Minibinder design against a Caldicellulosiruptor DUF86 protein

The target is a DUF86 domain-containing protein from Caldicellulosiruptor, and the sequence used here may be a single domain of it.

Target sequence: MVKRDVILSKISQLKEYIDFLKEIRNTPKEEYISNKFVYGSAERFLHLAIEAIFDICNHIISDLHLRKPENYKDIFKVLFENNIINKTQFEKFSKMAGFRNILVHDYAKINREMVYEIILNNLNDFEDFIDTISEYI

Starting binder: MTFIEYFKRFEKRMRKNKGDSAVARLFRAAEDYDDDDDDDDDDEEFRKNFDKLFDIVMKQYKEAQKQ

The predicted pose of the binder on its target:
């Protein structure tokens, strides 16, 4: 059985991180790019949001006794193979999870601008993930 | 109050801060970071120090919000 209380708690944390990221949209780009405490916070919130997504998925996979994913990219393939998400969702959520590489392995000025663009353009993907999981559980 | 507004107020207090607490040391380490330097070790150290600082400030922020 899926442990709904644990998953709902992590969804609540994820929603909170997304709300903080939305608040950062009020920061002009020039201030965001030049202020290490603003972009550092955005990067941390985004990283925490992606980790919350992985935690949610891993709980579902474990509760349903599905195939153990080989890595974080494989998590959504497991969900897709088991018809929990469709192909469009698989592609969208895999792209979203790929943002992790920007946050873990890359820390140049390019990462700062890429994270800013994610905040402006891609937070809907996180909300779509929340909606998908909330309907499933 | 938003977390970013809270953190900006925290920054102002730390810049006027006379203390030598662990959080004050983390703040100064993060503030001293030069993001124009191509030294990967400096960038990695910044992320570690900033993430620790962030976690402390977030915990304080959430405590304040429970009021």
């Amino acid at each position: 059985m899926v442990k709904r209380d644990v998953i709902l708690s992590k969804i609540s944390q994820l929603k909170e991180y997304i709300d903080f990221l939305k608040e950062i949209r009020n920061t002009p780009k020039e201030e965001y790019i030049s202020n290490k405490f603003v972009y550092g916070s955005a990067e941390r919130f985004l990283h925490l949001a992606i980790e919350a997504i992985f935690d949610i998925c891993n709980h579902i996979i474990s509760d349903l006794h599905l195939r153990k994913p080989e890595n974080y990219k494989d998590i959504f393939k497991v969900l897709f193979e088991n018809n929990i998400i469709n192909k469009t969702q698989f592609e969208k959520f895999s792209k979203m999870a790929g943002f992790r590489n920007i946050l873990v392995h890359d820390y140049a000025k390019i990462n700062r601008e890429m994270v800013y663009e994610i905040i402006l353009n891609n937070l809907n993907d996180f909300e779509d993930f929340i909606d998908t999981i909330s309907e499933y559980i | 109050m938003t977390f970013i507004e809270y953190f900006k107020r925290f920054e102002k207090r730390m810049r006027k801060n006379k203390g030598d607490s662990a959080v004050a040391r983390l703040f100064r380490a993060a503030e001293d970071y030069d993001d124009d330097d191509d030294d990967d070790d400096d960038d990695e150290e910044f992320r570690k120090n900033f993430d620790k600082l962030f976690d402390i400030v977030m915990k304080q922020y959430k405590e304040a919000q429970k009021q």

The site is mostly helical. It includes the target's aromatic F20, F37 and F45, with charged residues such as E16, E31, K36 and R44 around them. The 67-residue binder meets it with three helices and an acidic loop. Every structure here is predicted, and every binding outcome is inferred from those predictions rather than measured. Each round modifies the working design, meaning the best one so far.

Round 1. In the presence of Y33N, predicted binding to the target is diminished. Y33, in the binder's loop, makes a backbone hydrogen bond to target K36, whereas asparagine keeps no lasting contact. Binder D35 also loses its packing and salt bridge with target R112. Since asparagine has the same backbone groups, the tyrosine ring probably helps by holding the loop in position. Y33 stays.

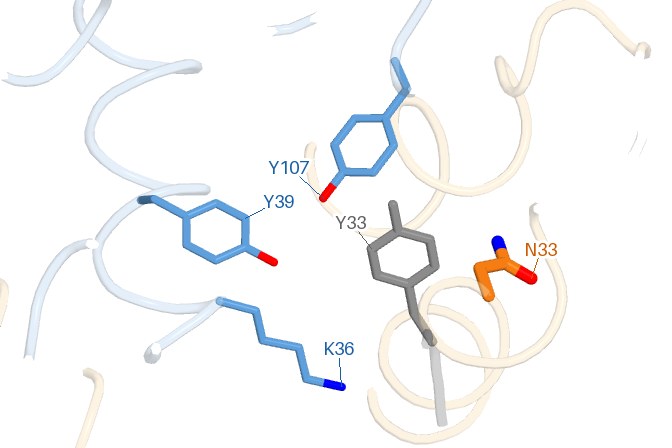
Y33N near target K36, Y39 and Y107, with the old side chain gray, the new one orange and target residues blue. Only one of the repeated predictions is pictured each time, with dashes for its possible hydrogen bonds; a bond that most other predictions lack is treated as absent in the text.

Round 2. In this model, K62A appears to leave the binder worse at binding the target. K62, on the binder's third helix, forms a salt bridge with target E16. Alanine is short and uncharged and cannot replace it, which likely accounts for the loss. The working design keeps K62.

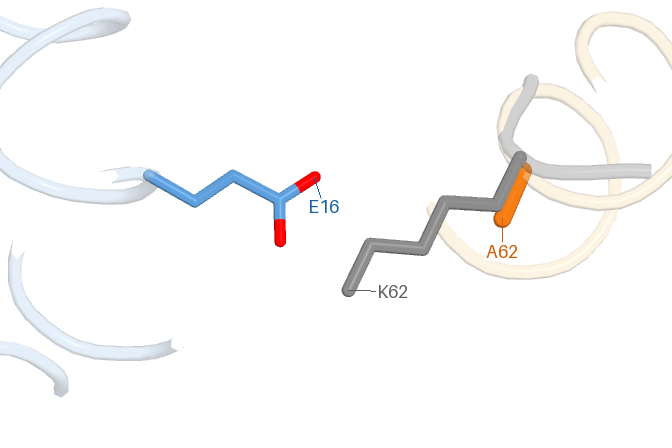
K62A beside target E16.

Round 3. Carrying K8E, the binder forms an interaction that is predicted to be weaker than that of the working design. K8, on the first helix, pairs with target E31. Glutamate offers that acid a like charge and makes no stable contact. A new contact between binder D43 and target A108 apparently does not compensate, and the replacement is dropped.

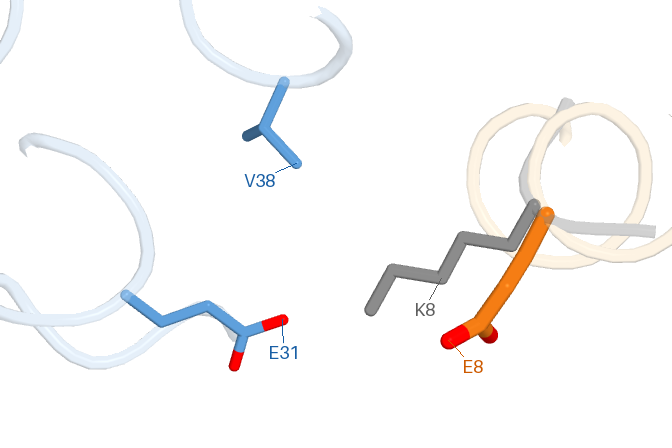
K8E with target E31 and V38.

Round 4. Following F50W and F54W together, the target is expected to be bound far worse than by the working design. Both phenylalanines lie on the third helix at the center of the interface, F50 against target F37, G40 and S41, and F54 against target S41, R44 and F45. The variant cannot be placed on the target with confidence, so its contacts are unknown. Tryptophan may be too bulky for this close fit, though neither replacement can be blamed individually. Both are dropped.

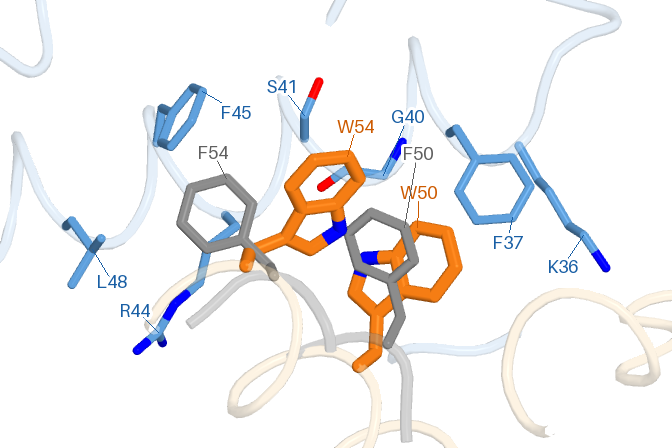
F50W and F54W among target K36, F37, G40, S41, R44, F45 and L48.

Round 5. Predicted binding by the F3Y and F50Y variant trails far behind that of the working design. F3, on the first helix, rests against target F20 and F45, while F50 covers the patch around target G40. Again there is no reliable model of the complex. Each tyrosine adds a hydroxyl that could be costly to bury, but this round cannot separate their effects. Neither is kept.

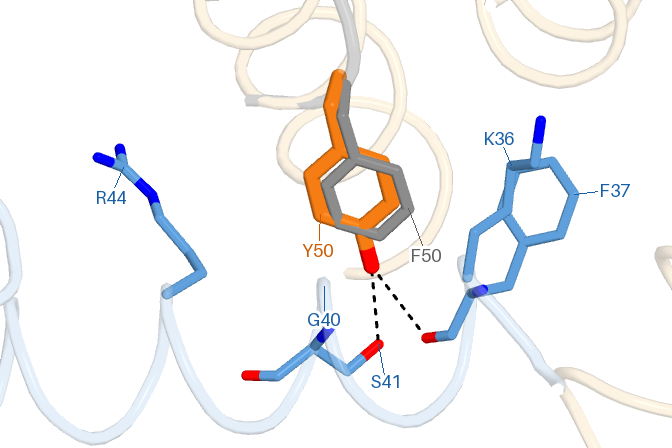
F50Y with target K36, F37, G40, S41 and R44.

Round 6. In the presence of M58L and Q65R, binding appears enhanced in the model. Both positions are on the third helix. Leucine touches target F20 and F45 just as methionine does, and its less flexible side chain may suit these rings. Q65 has no regular partner, whereas arginine forms a salt bridge with target E16. Elsewhere, binder I4 gains contact with target V38, and binder D35 stops packing against target R112. The credit belongs to the pair, and both enter the working design.

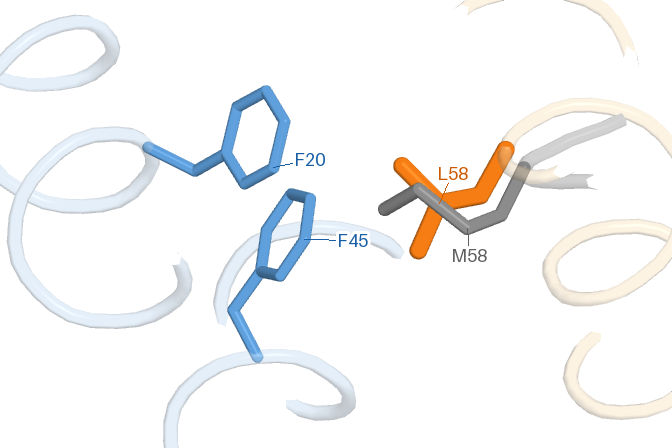
M58L against target F20 and F45.

Round 7. In this model, F3V with F54M appears to leave the binder far worse at binding the target. Valine gives up F3's contacts with target F20 and F45 and its backbone hydrogen bond to target E23, merely resting against E23. Methionine keeps target S41 and R44 and adds G40, but it too loses F45. Binder F46 parts from target K36, and binder F50 from target S41, despite new contacts by binder F7 and D35. Uncovering the target's aromatic patch is a plausible cause, and both replacements are dropped.

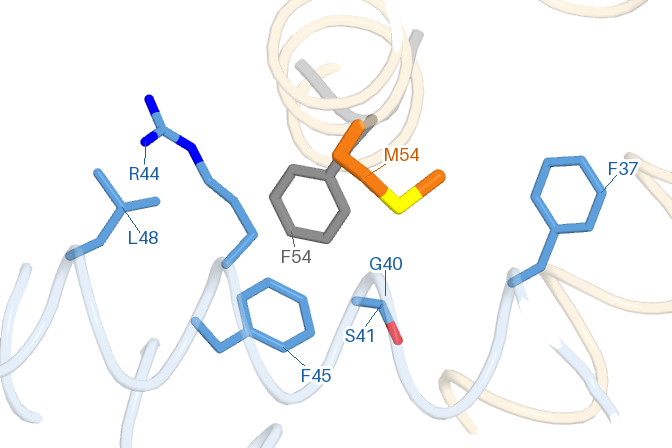
F54M with target F37, G40, S41, R44, F45 and L48.

Round 8. Carrying D42A, the binder forms an interaction that is computed to be stronger than that of the working design. Neither residue at this position, early in the third helix, touches the target consistently, so contacts do not explain the gain. Alanine favors helices and removes a charge from a long run of aspartates, which may steady the binder. D42A is carried forward.

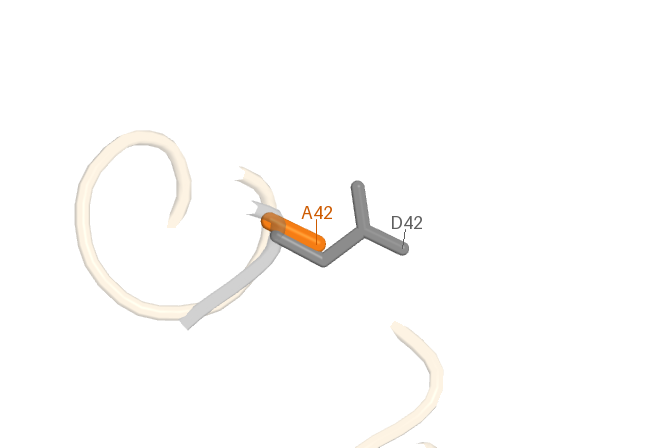
D42A, with no target residue close enough to be drawn.

Round 9. Following R47L, the model predicts that the target will be bound worse than by the working design. In that design R47, on the third helix, donates a hydrogen bond to the backbone of target G40 and forms a salt bridge with target E43. Leucine can do neither and finds no nonpolar partner in exchange, which probably explains the decline. R47 stays.

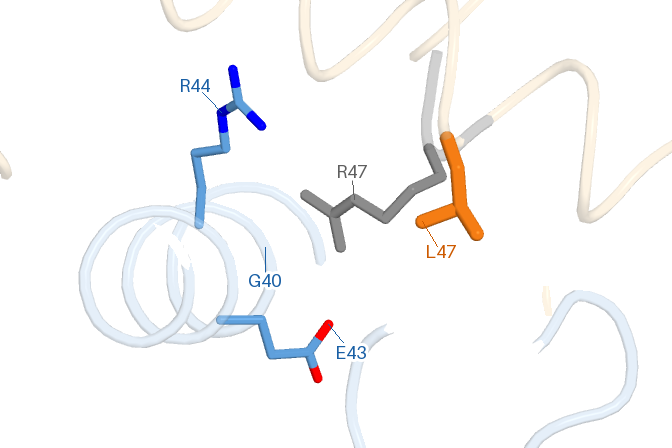
R47L near target G40, E43 and R44.

Round 10. Modelled binding by the F46L variant falls far short of that of the working design. The ring of F46, on the third helix, lies against target K36, a contact that leucine does not hold. Binder A30 also loses its packing with target F37, binder D35 its hydrogen bond to target Y39, and binder R47 its bond to target G40. The spread of these losses suggests that the ring supports this whole part of the interface. F46 is retained.

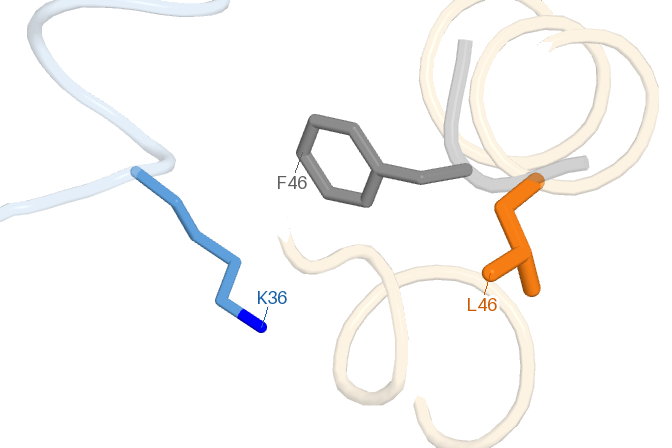
F46L beside target K36.

Round 11. In the presence of F54Y and R65K, predicted binding is greatly diminished. The working design has F54 against target S41, R44 and F45, and R65 paired with target E16, but the variant's position on the target is too uncertain to read contacts from. Lysine preserves the positive charge, making the added hydroxyl at central position 54 the likelier cause, although it is not tested alone. Both are dropped.

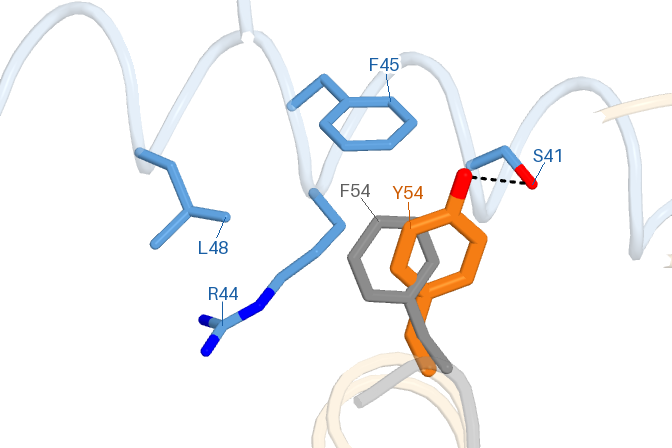
F54Y with target S41, R44, F45 and L48.

Round 12. In this model, F50Y by itself appears to leave the binder far worse at binding the target. Tyrosine keeps the packing against target F37, G40 and S41, and even adds hydrogen bonds to the backbone of F37 and S41 and to the S41 side chain. The contacts therefore do not explain the loss. Fitting and burying the hydroxyl may cost more than those bonds return. This replacement could be enough to account for round 5, and F50 stays.

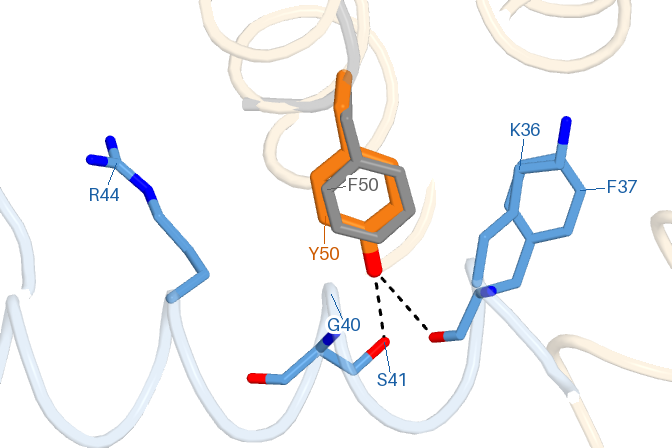
F50Y alone, shown with target K36, F37, G40, S41 and R44.

Round 13. Carrying F3I and I4T, the binder forms an interaction that is predicted to roughly match that of the working design. Isoleucine at position 3 keeps target F45 and trades F20 for E16, while threonine at position 4 leaves target I24 for F20 and E23. Binder F7 now reaches target F20 and F45, and binder K8 switches from target E31 to E23. Binder T2 loses target E23, and binder A30 loses its backbone bond to target K36. The first helix seems to shift so that the aromatic patch stays covered. The working design is unchanged.

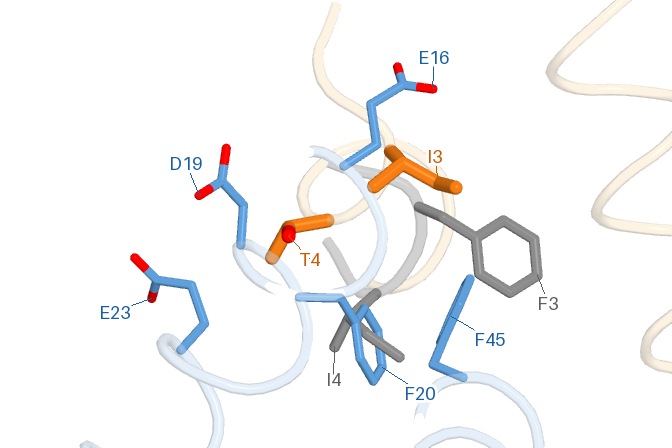
F3I and I4T with target E16, D19, F20, E23 and F45, the old binder laid onto the new pose.

Round 14. Following R65L, the target is expected to be bound about as well as by the working design. The salt bridge to target E16 disappears, and leucine makes no persistent contact. That bridge thus seems to add little, perhaps because binder K62 already pairs with E16. This hints that M58L matters more in round 6. With no gain from the change, R65 stays.

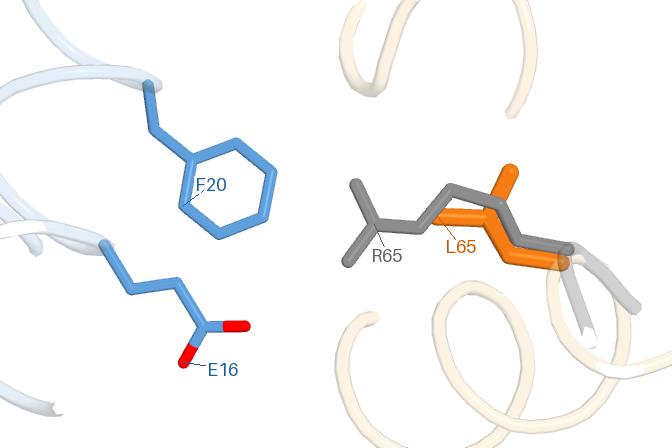
R65L near target E16 and F20.

Round 15. Predicted binding by the D51W variant surpasses that of the working design. D51, on the third helix, touches target R44 and forms a salt bridge with it. Tryptophan gives up the bridge but still lies against R44, and extends to target H47, L103 and V104. Binder D35 gains packing with target Y39, and binder E44 and F46 engage target Y107. Meanwhile binder R47 loses its bonds to target G40 and E43, and binder R65 its bridge to target E16. Burying a broad, partly nonpolar surface seems to outweigh these polar losses. D51W joins the working design.

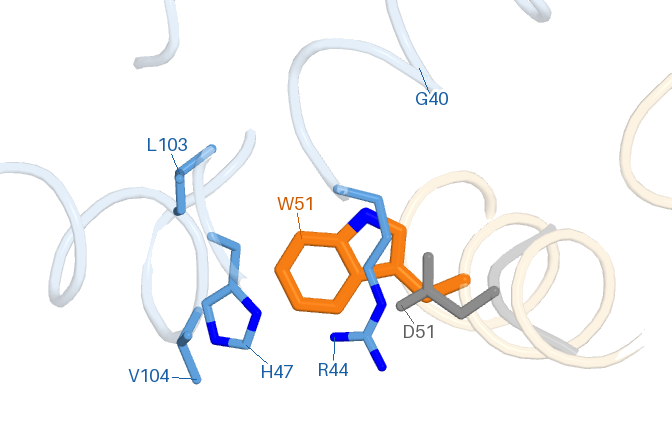
D51W with target G40, R44, H47, L103 and V104.

Round 16. In the presence of Y33R and E44M, modelled binding is greatly diminished. Arginine only grazes target K36, where Y33 makes a backbone hydrogen bond. Binder E44, on the third helix, lies against target D106 and Y107 and hydrogen-bonds to the backbone of Y107 and A108. Methionine removes the like-charge pairing with D106 but loses all these contacts. Binder A30 also parts from target K36 and F37, and binder D35 loses its bond to target Y39. Either replacement may contribute, and both are dropped.

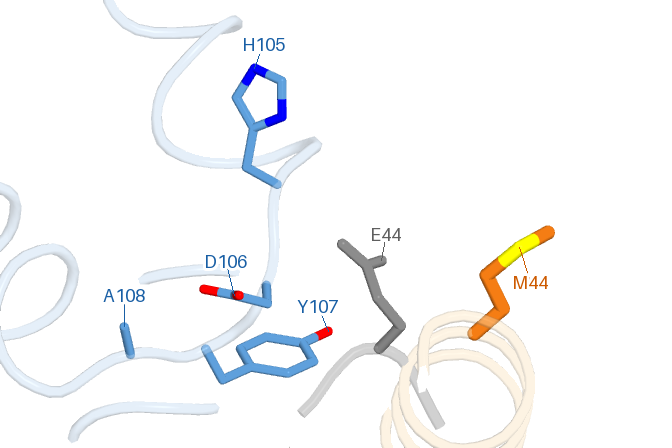
E44M near target H105, D106, Y107 and A108.

The best design overall is the one from round 15, carrying D42A, D51W, M58L and Q65R. It is predicted to bind far better than the starting binder, and its interface is modelled with confidence.

Final binder: MTFIEYFKRFEKRMRKNKGDSAVARLFRAAEDYDDDDDDDDADEEFRKNFWKLFDIVLKQYKEARKQ

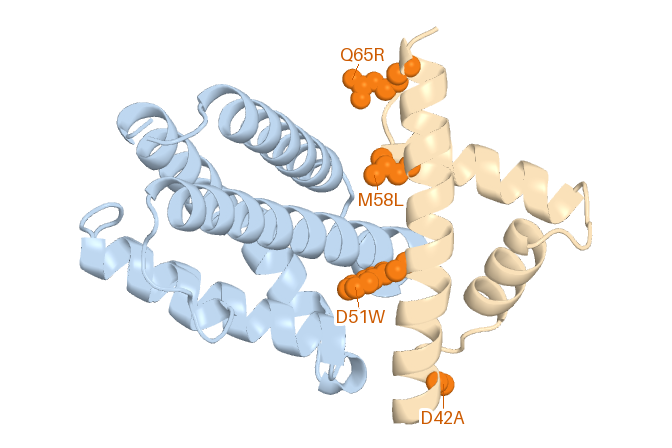
The final complex, with the target pale blue, the binder pale orange and the side chains that differ from the start as orange spheres.

The predictions favor a nonpolar, largely aromatic face on the binder's third helix. That means phenylalanine at 46 against target K36, at 50 over target F37, G40 and S41, and at 54 against target R44 and F45. They also favor tryptophan at 51, reaching target H47, L103 and V104, and leucine at 58, so far tested only together with Q65R. The first helix has some freedom at positions 3 and 4, apparently as long as target F20 and F45 stay covered.

Around this core, the models prefer lysines at binder positions 8 and 62, facing target E31 and E16, along with tyrosine at 33, arginine over leucine at 47 and alanine over aspartate at 42. Binder E44 is worth keeping, though it is never replaced alone, while position 65 accepts arginine or leucine. The changes to avoid are a smaller side chain at 46, a hydroxyl at 50 and the removal or reversal of either lysine's charge. Tryptophan at 50 and any departure from phenylalanine at 54 also look risky, although that evidence comes only from paired replacements.